The target is a T9SS type A sorting domain-containing protein from Bacteroidota, possibly just one domain of it: MANPLNQIKVFPNPATDVLNVDLGPSVSSEFTIQLISLQGSILGEWKIIGNRKQIFLPSSVTNGIYFVALRSKDHTFYHKVIITH

The starting binder was an antibody Fv, with each chain numbered sequentially: VH: DVQLQESGPSLVKPSQTLSLTCSVTGDSITSGYWSWIRKFPGNRLEYMGYVFHDGSIFYNPSLKSRISITRDTSKNQYYLDLNSVTTEDTATYYCANNGGGYWGQGTLVTVSA VL: DIVLTQSPATLSVTPGNSVSLSCRASQSVRSYFHWYQQKSHESPRLLIKYADTRASGIPSRFRGRGRGTRFRLSINSVETEDFGMYFCQQEYQILHTFGGGTKLEIK

Structure prediction before any mutation:
């Protein structure tokens, strides 16, 4: 087990109007997901209980590059996502 | 455990580019995210930017016109270039993992004519 | 940007006594908030992560608490190796910011 963060997946990428987050097996922590603009603004925030979540992107999200933050009590994970409608 | 070590010149002339290397052992730079942080005289700390596991980068907006962060995964190193420096860029520069879990020892860079 | 205001700027204490350091955020950071120690000629060291969880190897005399906009770091029975600078830091925004620091010095 070199790195538990390697199990986290955010897809599809590019995405259109839905992002899926999969934390991998054996996750028992509550996670928070944030969608973040290139300038650092938080555009949306969701909780995950369990290990998978489907996020419907807010209508204010336009085409471009964004970051997703996945946060638990012990870890923060950032991932680039590309939104194309 | 993770160890980070900064290297590069300690003196840079105004208008030149400040270039630093962070060498990482004990973990892969493709895991987590990796930061450049500087501490100015007077104890003000500033995050400059991060390189993430997938190679994507977030830059502090106040530096975006002058900063470049890159990495070489085969050497397990990541780099800072800060263009067009002035004396106001004199600071101790640190590399750090995950925004502050482990820090390098820091390197003082003085910008002076 | 989220501004963190630390108080007091300097705190003088006799070893063996206990102290409490404060940090106030200009807006809520939930629990995405950390404390660091920096002694002279050393790099910052993570003390408390996510408001209340001691980092690995940190003595139990260090205790963090708070949520939202108000956070405190307590040090019970201060020891001579505890003197130095203490910084708070928020991780709620992707652009992380630090407080201005509290200097803990011998009385």
């Amino acid at each position: 087990m070199a790195n538990p963060l390697n199990q986290i997946k955010v897809f599809p990428n590019p995405a259109t109007d839905v992002l899926n987050v999969d934390l991998g097996p054996s996750v028992s922590s509550e996670f928070t997901i944030q969608l973040i603009s290139l300038q650092g603004s938080i555009l949306g925030e969701w909780k995950i209980i369990g290990n998978r979540k489907q996020i419907f992107l807010p209508s204010s999200v336009t085409n471009g590059i964004y970051f997703v933050a996945l946060r638990s009590k012990d870890h923060t994970f950032y991932h680039k996502v590309i939104i194309t409608h | 455990d993770v160890q980070l070590q900064e290297s590069g010149p300690s003196l840079v002339k105004p208008s030149q580019t400040l270039s630093l290397t962070c060498s990482v052992t004990g973990d892969s730079i493709t895991s987590g995210y990796w930061s450049w942080i500087r501490k100015f005289p007077g104890n003000r700390l500033e995050y400059m930017g991060y390189v993430f596991h997938d190679g994507s980068i977030f830059y502090n907006p106040s530096l975006k016109s002058r900063i470049s962060i890159t990495r070489d995964t085969s050497k397990n190193q990541y780099y800072l270039d800060l263009n067009s420096v002035t004396t106001e860029d004199t600071a101790t520069y640190y590399c750090a993992n995950n925004g502050g879990g482990y820090w390098g020892q820091g390197t003082l860079v003085t910008v002076s004519a | 940007d989220i501004v963190l205001t630390q108080s007091p700027a300097t705190l003088s204490v006799t070893p063996g006594n206990s102290v409490s350091l404060s940090c106030r955020a200009s807006q809520s950071v939930r629990s995405y908030f950390h404390w660091y120690q920096q002694k002279s000629h050393e790099s910052p060291r993570l003390l408390i992560k996510y408001a209340d969880t001691r980092a690995s190897g940190i003595p139990s005399r260090f205790r963090g608490r708070g949520r939202g906009t108000r956070f405190r770091l307590s040090i019970n029975s201060v020891e001579t190796e505890d003197f130095g600078m203490y910084f708070c830091q928020q991780e709620y925004q992707i652009l992380h910011t630090f407080g201005g620091g509290t200097k803990l010095e011998i009385k």

The site lay mostly on the target's strands and adjoining loops. Target Ile36, Phe67 and Tyr78 formed a hydrophobic patch, met by heavy-chain Tyr33, Phe52 and Phe58 and light-chain Ile94. Other light-chain residues faced the charged target residues Glu45, Arg71, Lys73 and Asp74. All structures here were modelled, and every verdict on binding is a prediction from them, not a measurement. Each candidate was made from, and compared with, the best design so far, called the baseline.

## Candidate 1

Light-chain Tyr50→Leu and His96→Trp gave a much poorer predicted binder. Tyr50 had rested against target Lys73 and Asp74, and His96 had hydrogen-bonded to target Tyr78. The model found no reliable pose, so neither new side chain could be assessed.

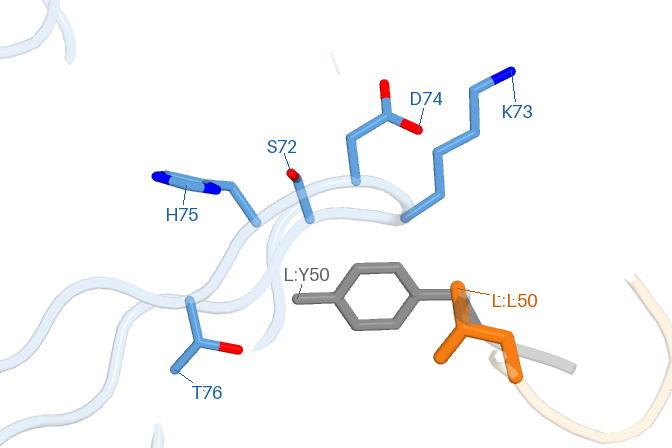
Light-chain Tyr50→Leu near target Lys73 and Asp74, with the old side chain gray, the new one orange and target residues blue. Each close-up shows one of several predicted models, with close polar atoms joined by dashes; the discussion ignores those that don't recur across predictions.

## Candidate 2

With light-chain Tyr50→Ser alone, the Fv was more likely to bind, by the model. The ring's packing against target Lys73 and Asp74 gave way to a hydrogen bond with the Lys73 backbone. A short hydroxyl side chain can approach a loop's exposed main chain closely, which may explain the gain. This became the baseline.

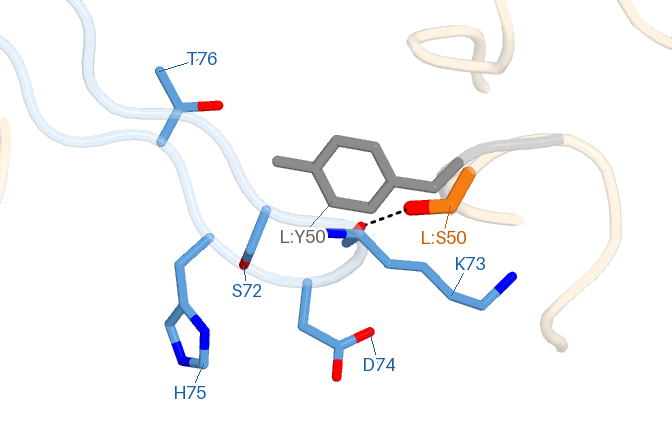
Light-chain Tyr50→Ser beside target Lys73 and Asp74.

## Candidate 3

Heavy-chain Phe52→Gly with light-chain Ile94→Leu made binding far less likely, by the model. Both original residues had lain against target Phe67 and Tyr78, with Ile94 also reaching Ile36 and Gly40. No dependable pose emerged. Removing a ring while reshaping its neighbour plausibly spoiled the hydrophobic fit.

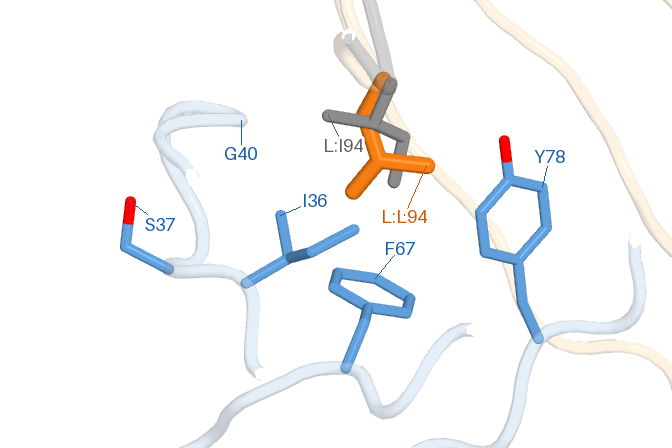
Light-chain Ile94→Leu among target Ile36, Gly40, Phe67 and Tyr78.

## Candidate 4

Heavy-chain Ser31→Tyr and Ser56→Arg produced a far poorer predicted binder. Ser31 had only grazed target Asn3, while Ser56 had sat against target Lys80. The complex could not be modelled confidently. Both replacements were bulky, and arginine would bring positive charge toward a lysine, so crowding or repulsion may have contributed.

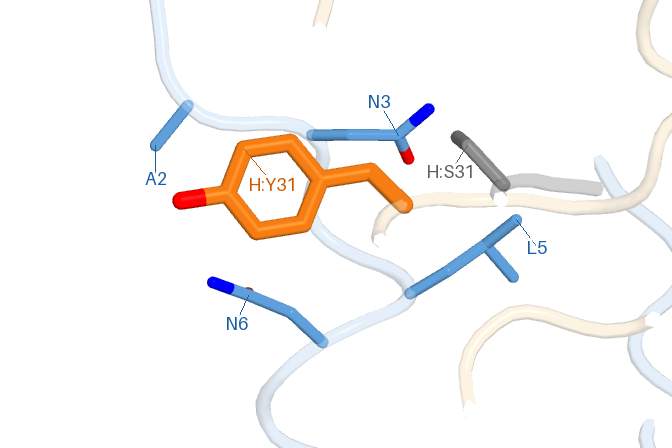
Heavy-chain Ser31→Tyr near target Asn3 and Leu5.

## Candidate 5

After light-chain Tyr92→Asn and Ile94→Leu, the design was much less likely to bind, by the model. Leu94 kept isoleucine's partners. Asn92 still bonded to target Arg71 through its own backbone, but lost tyrosine's packing on target Ile42 and hydrogen bond to Glu45, probably for lack of reach. Heavy-chain hydrogen bonds to target His79 and Lys80 also disappeared.

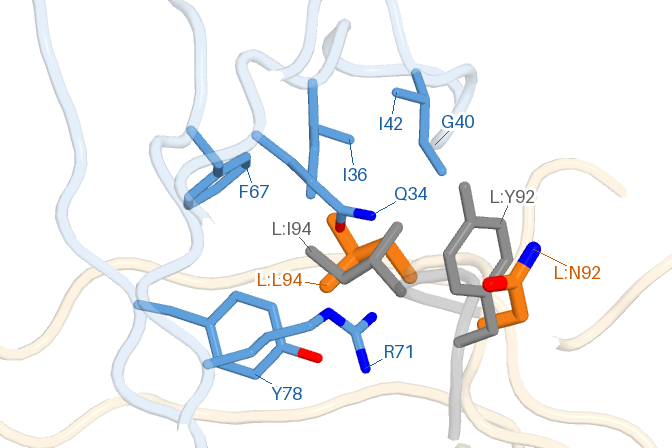
Light-chain Tyr92→Asn and Ile94→Leu with target Ile36, Ile42, Phe67, Arg71 and Tyr78.

## Candidate 6

The single mutation heavy-chain Phe58→Gly yielded a much poorer predicted binder. The ring had covered target Gln39, Gly40 and Phe67, and without it no pose was convincing. A target glycine leaves flat backbone exposed for a ring to lie on, and losing that cover probably mattered, although added flexibility could also have hurt.

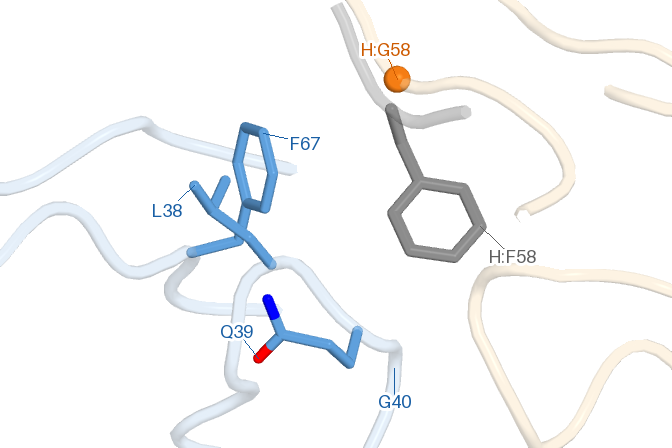
Heavy-chain Phe58→Gly opposite target Gln39, Gly40 and Phe67.

## Candidate 7

Combining heavy-chain Phe52→Lys with light-chain Tyr92→Gly left the Fv far less likely to bind, by the model. Phe52 had contacted target Phe67 and Tyr78, and Tyr92 had reached target Ile42, Glu45 and Arg71. The pose became uncertain. Lysine is a poor match for a hydrophobic patch and glycine has no side chain to pack, so either could have been responsible.

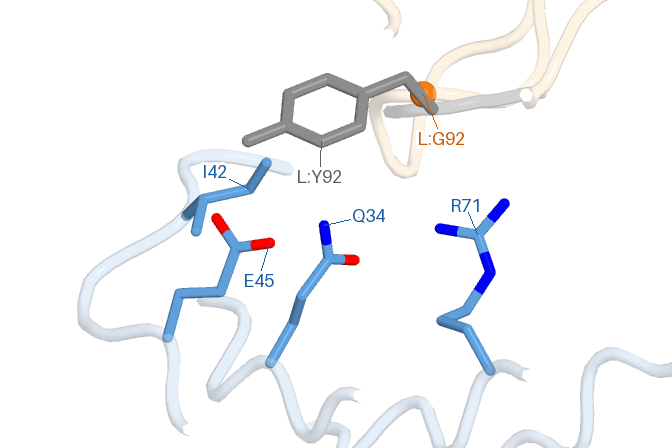
Light-chain Tyr92→Gly, overlaid on the earlier pose, with target Ile42, Glu45 and Arg71.

## Candidate 8

Heavy-chain Gly101→Asp plus light-chain Ile94→Lys was a far poorer predicted binder. Gly101 had made no consistent target contact, whereas Ile94 had nestled among target Ile36, Gly40, Phe67 and Tyr78. No trustworthy pose was found. Burying a charge there would be costly, though Asp101 might also have disturbed its own loop.

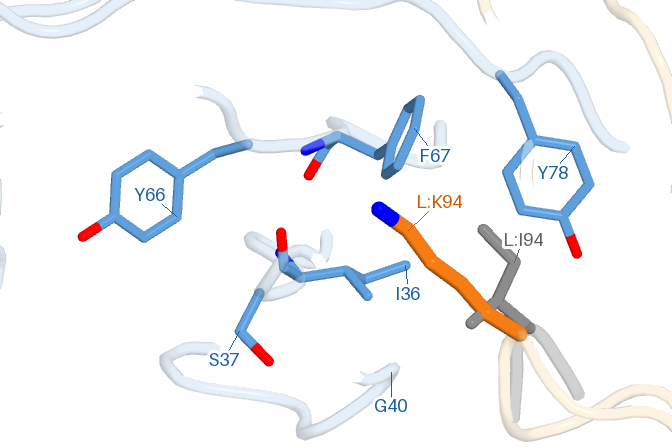
Light-chain Ile94→Lys, overlaid on the earlier pose, with target Ile36, Phe67 and Tyr78.

## Candidate 9

Heavy-chain Phe52→Gly and light-chain Tyr92→Phe made the design much less likely to bind, by the model. Phe92 retained its contacts with target Ile42 and Arg71 but had no hydroxyl for Glu45. Gly52 lost touch with the target. Heavy-chain Tyr33 and Tyr50 gained contacts around target Tyr78, while heavy-chain His53 lost its hold on target Phe77 through His79, suggesting that the heavy chain had shifted around the vacancy.

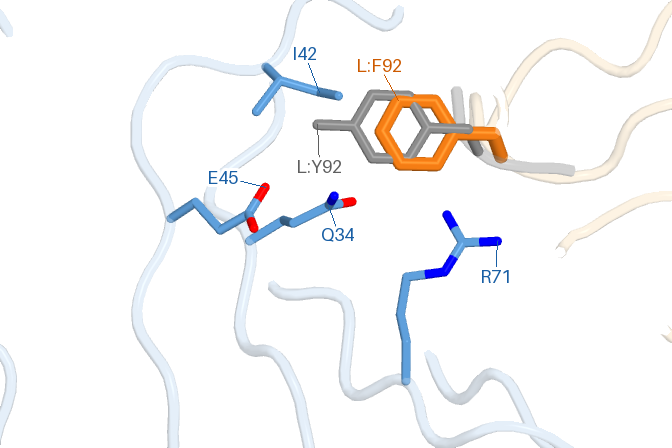
Light-chain Tyr92→Phe with target Ile42, Glu45 and Arg71.

## Candidate 10

Heavy-chain Gly99→Gln left the design about as likely to bind, by the model. Glycine had made no stable contact, and glutamine reached the backbone of target Thr76 with a hydrogen bond. That bond may merely have repaid the cost of displacing water and ordering a flexible side chain. The mutation was not kept.

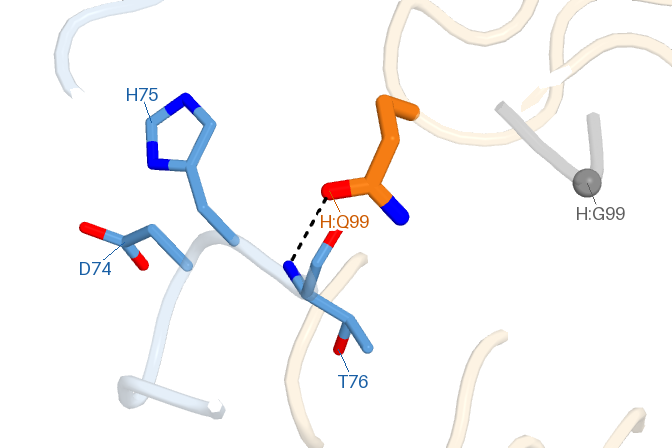
Heavy-chain Gly99→Gln near target Thr76, with the old binder overlaid on the new pose.

## Candidate 11

A much poorer predicted binder came from heavy-chain Tyr33→Asn and His53→Tyr. Tyr33 had packed against target Tyr78, but Asn33 only brushed that strand. Tyr53 kept histidine's hydrogen bond to target His79 while losing contact with Phe77 and the Tyr78 backbone. Heavy-chain Asp54 also let go of the target Lys80 backbone, so the fit along the strand seemed to have loosened.

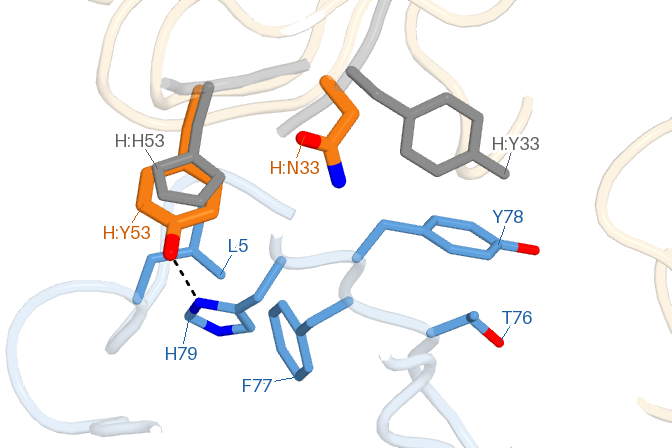
Heavy-chain Tyr33→Asn and His53→Tyr along target Thr76 through His79.

## Candidate 12

Light-chain Ser50→Phe and Glu91→Asp gave a better predicted binder. Phe50 traded serine's backbone hydrogen bond for packing against target Lys73, whose long aliphatic stem can support a ring. Asp91 gave up a hydrogen bond to target Thr76 but formed a salt bridge with Arg71, which the baseline had lacked, and kept its backbone bond to that residue.

Light-chain Lys49 also gained a salt bridge to target Asp74, and light-chain Tyr92 a backbone bond to target Gln34. The credit could not be divided between the mutations, and both entered the baseline.

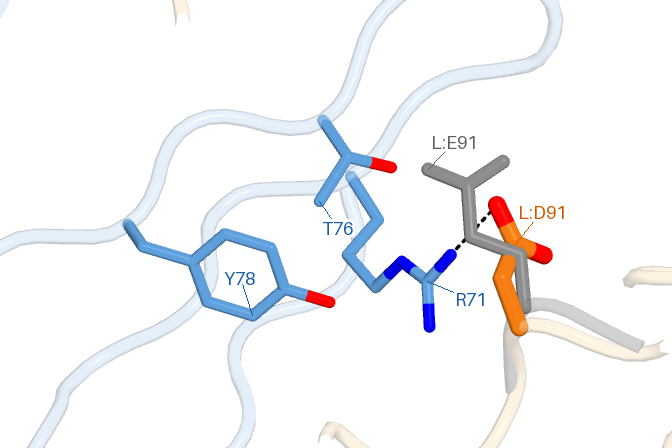
Light-chain Glu91→Asp with target Arg71, Thr76 and Tyr78.

## Candidate 13

With light-chain Asp52→Tyr and Tyr92→Arg, binding became less likely, by the model. Asp52 had scarcely touched target Lys73, and Tyr52 made no lasting contact. Arg92 kept its backbone bonds to target Gln34 and Arg71 and formed a salt bridge with Glu45, but lost the ring's packing on Ile42 and Glu45. The new charge pair apparently did not cover the combined losses.

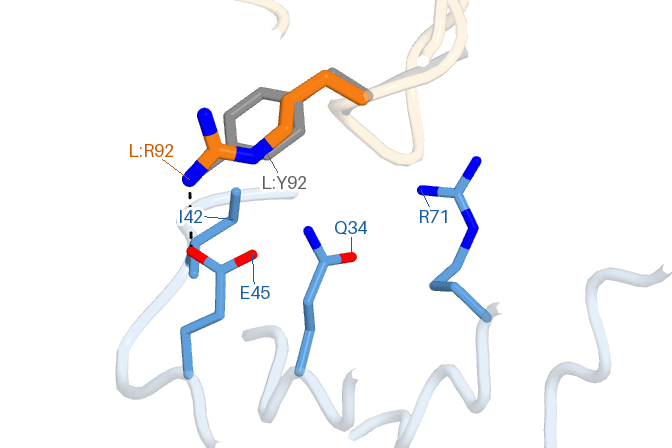
Light-chain Tyr92→Arg among target Gln34, Ile42, Glu45 and Arg71.

## Candidate 14

Heavy-chain Tyr33→Leu with light-chain Thr53→Arg was a far poorer predicted binder. Leu33 still touched target Tyr78. Where Thr53 had hardly met the target, Arg53 bonded to the Lys73 backbone and formed a salt bridge with Asp74. These local contacts did not explain the decline. Losses elsewhere, at target Gln34, Gly40 and Lys80, hinted at a less favorable overall fit.

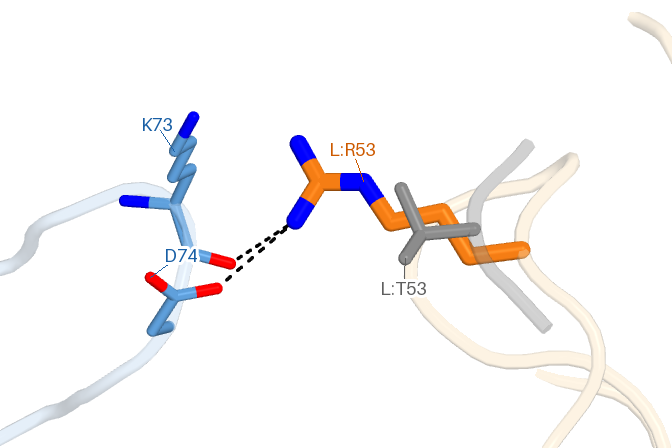
Light-chain Thr53→Arg beside target Lys73 and Asp74.

## Candidate 15

Heavy-chain His53→Tyr and light-chain Phe50→Tyr made the Fv much less likely to bind, by the model. Tyr50 packed on target Lys73 as phenylalanine had, but light-chain Lys49 lost its salt bridge to target Asp74. Tyr53 kept the bond to target His79 and exchanged packing on Phe77 for Leu5. As in candidate 11, heavy-chain Asp54 lost the target Lys80 backbone, suggesting that the larger ring displaced its loop.

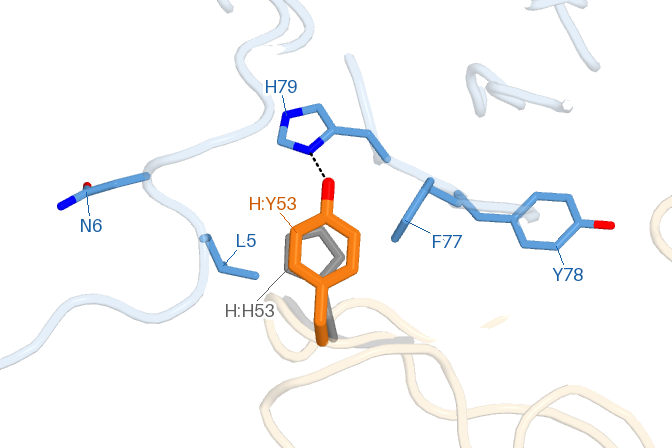
Heavy-chain His53→Tyr near target Leu5, Phe77 and His79.

## Candidate 16

Heavy-chain Ser56→Gly and light-chain Lys49→Arg produced a better predicted binder. Arg49, a framework residue, kept the salt bridge to target Asp74 and added a hydrogen bond to the Lys73 backbone, as its broad guanidinium group allows. Gly56 retained only faint contact with target Lys80. Heavy-chain Ser31 gained a backbone bond to target Asn3, and heavy-chain Tyr33 reached target Thr76. Either mutation may have helped, and both joined the baseline.

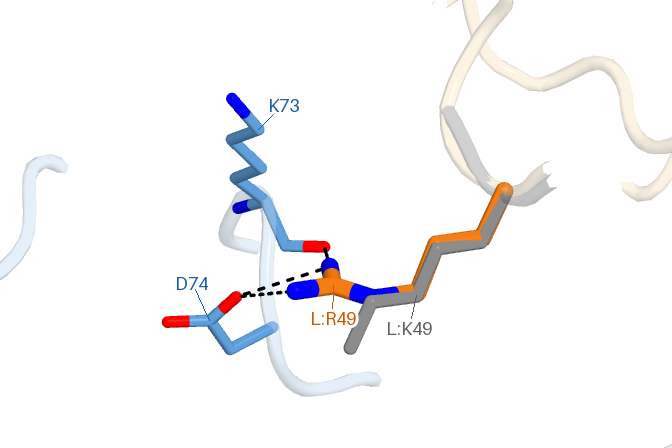
Light-chain Lys49→Arg with target Lys73 and Asp74.

## Candidate 17

Light-chain Tyr92→Asp and His96→Asn left the design far less likely to bind, by the model. Asp92 kept only the backbone bond to target Arg71, losing Gln34, Ile42 and Glu45. An acid near Glu45 would probably be repelled, and light-chain Arg30 now sat close to the like-charged target Arg71. Asn96 lost histidine's slight contact with target Tyr78.

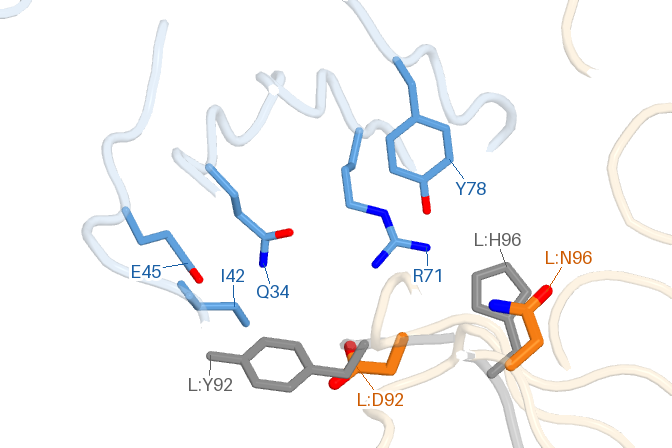
Light-chain Tyr92→Asp and His96→Asn with target Ile42, Glu45, Arg71 and Tyr78.

## What the predictions favor

Candidate 16 was the best overall, a far better predicted binder than the start, with a confidently modelled interface. It carried heavy-chain Ser56→Gly and light-chain Lys49→Arg, Tyr50→Phe and Glu91→Asp.

Its sequence was: VH: DVQLQESGPSLVKPSQTLSLTCSVTGDSITSGYWSWIRKFPGNRLEYMGYVFHDGGIFYNPSLKSRISITRDTSKNQYYLDLNSVTTEDTATYYCANNGGGYWGQGTLVTVSA VL: DIVLTQSPATLSVTPGNSVSLSCRASQSVRSYFHWYQQKSHESPRLLIRFADTRASGIPSRFRGRGRGTRFRLSINSVETEDFGMYFCQQDYQILHTFGGGTKLEIK

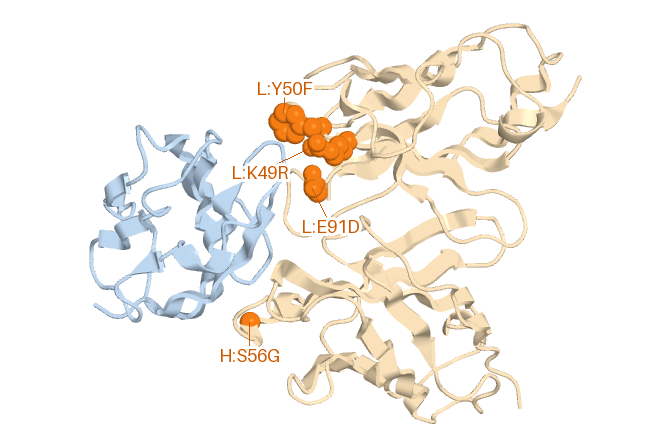
The whole final complex, with the target pale blue, the binder pale orange and side chains that differ from the start as orange spheres.

The predictions favor covering the target's hydrophobic patch with aromatic rings at heavy-chain 33, 52 and 58 and isoleucine at light-chain 94. Only Phe58 was tested alone, so the others rest on paired mutations. They also favor heavy-chain His53 and Asp54 along the target strand from Tyr78 to Lys80, and light-chain Tyr92, whose ring met target Ile42 while its hydroxyl reached Glu45.

On the charged side, the favored arrangement was complementary: light-chain Asp91 for target Arg71, light-chain Arg30 for target Glu45, and light-chain Arg49 for target Asp74. Light-chain 50 had more latitude, with serine or phenylalanine engaging target Lys73 in improved designs.

The predictions argue against stripping rings from the patch, placing lysine in it, putting tyrosine at heavy-chain 53 or replacing light-chain Tyr92. An extra hydrogen bond or salt bridge was no guarantee of progress, and the gains came in designs that left the hydrophobic core intact.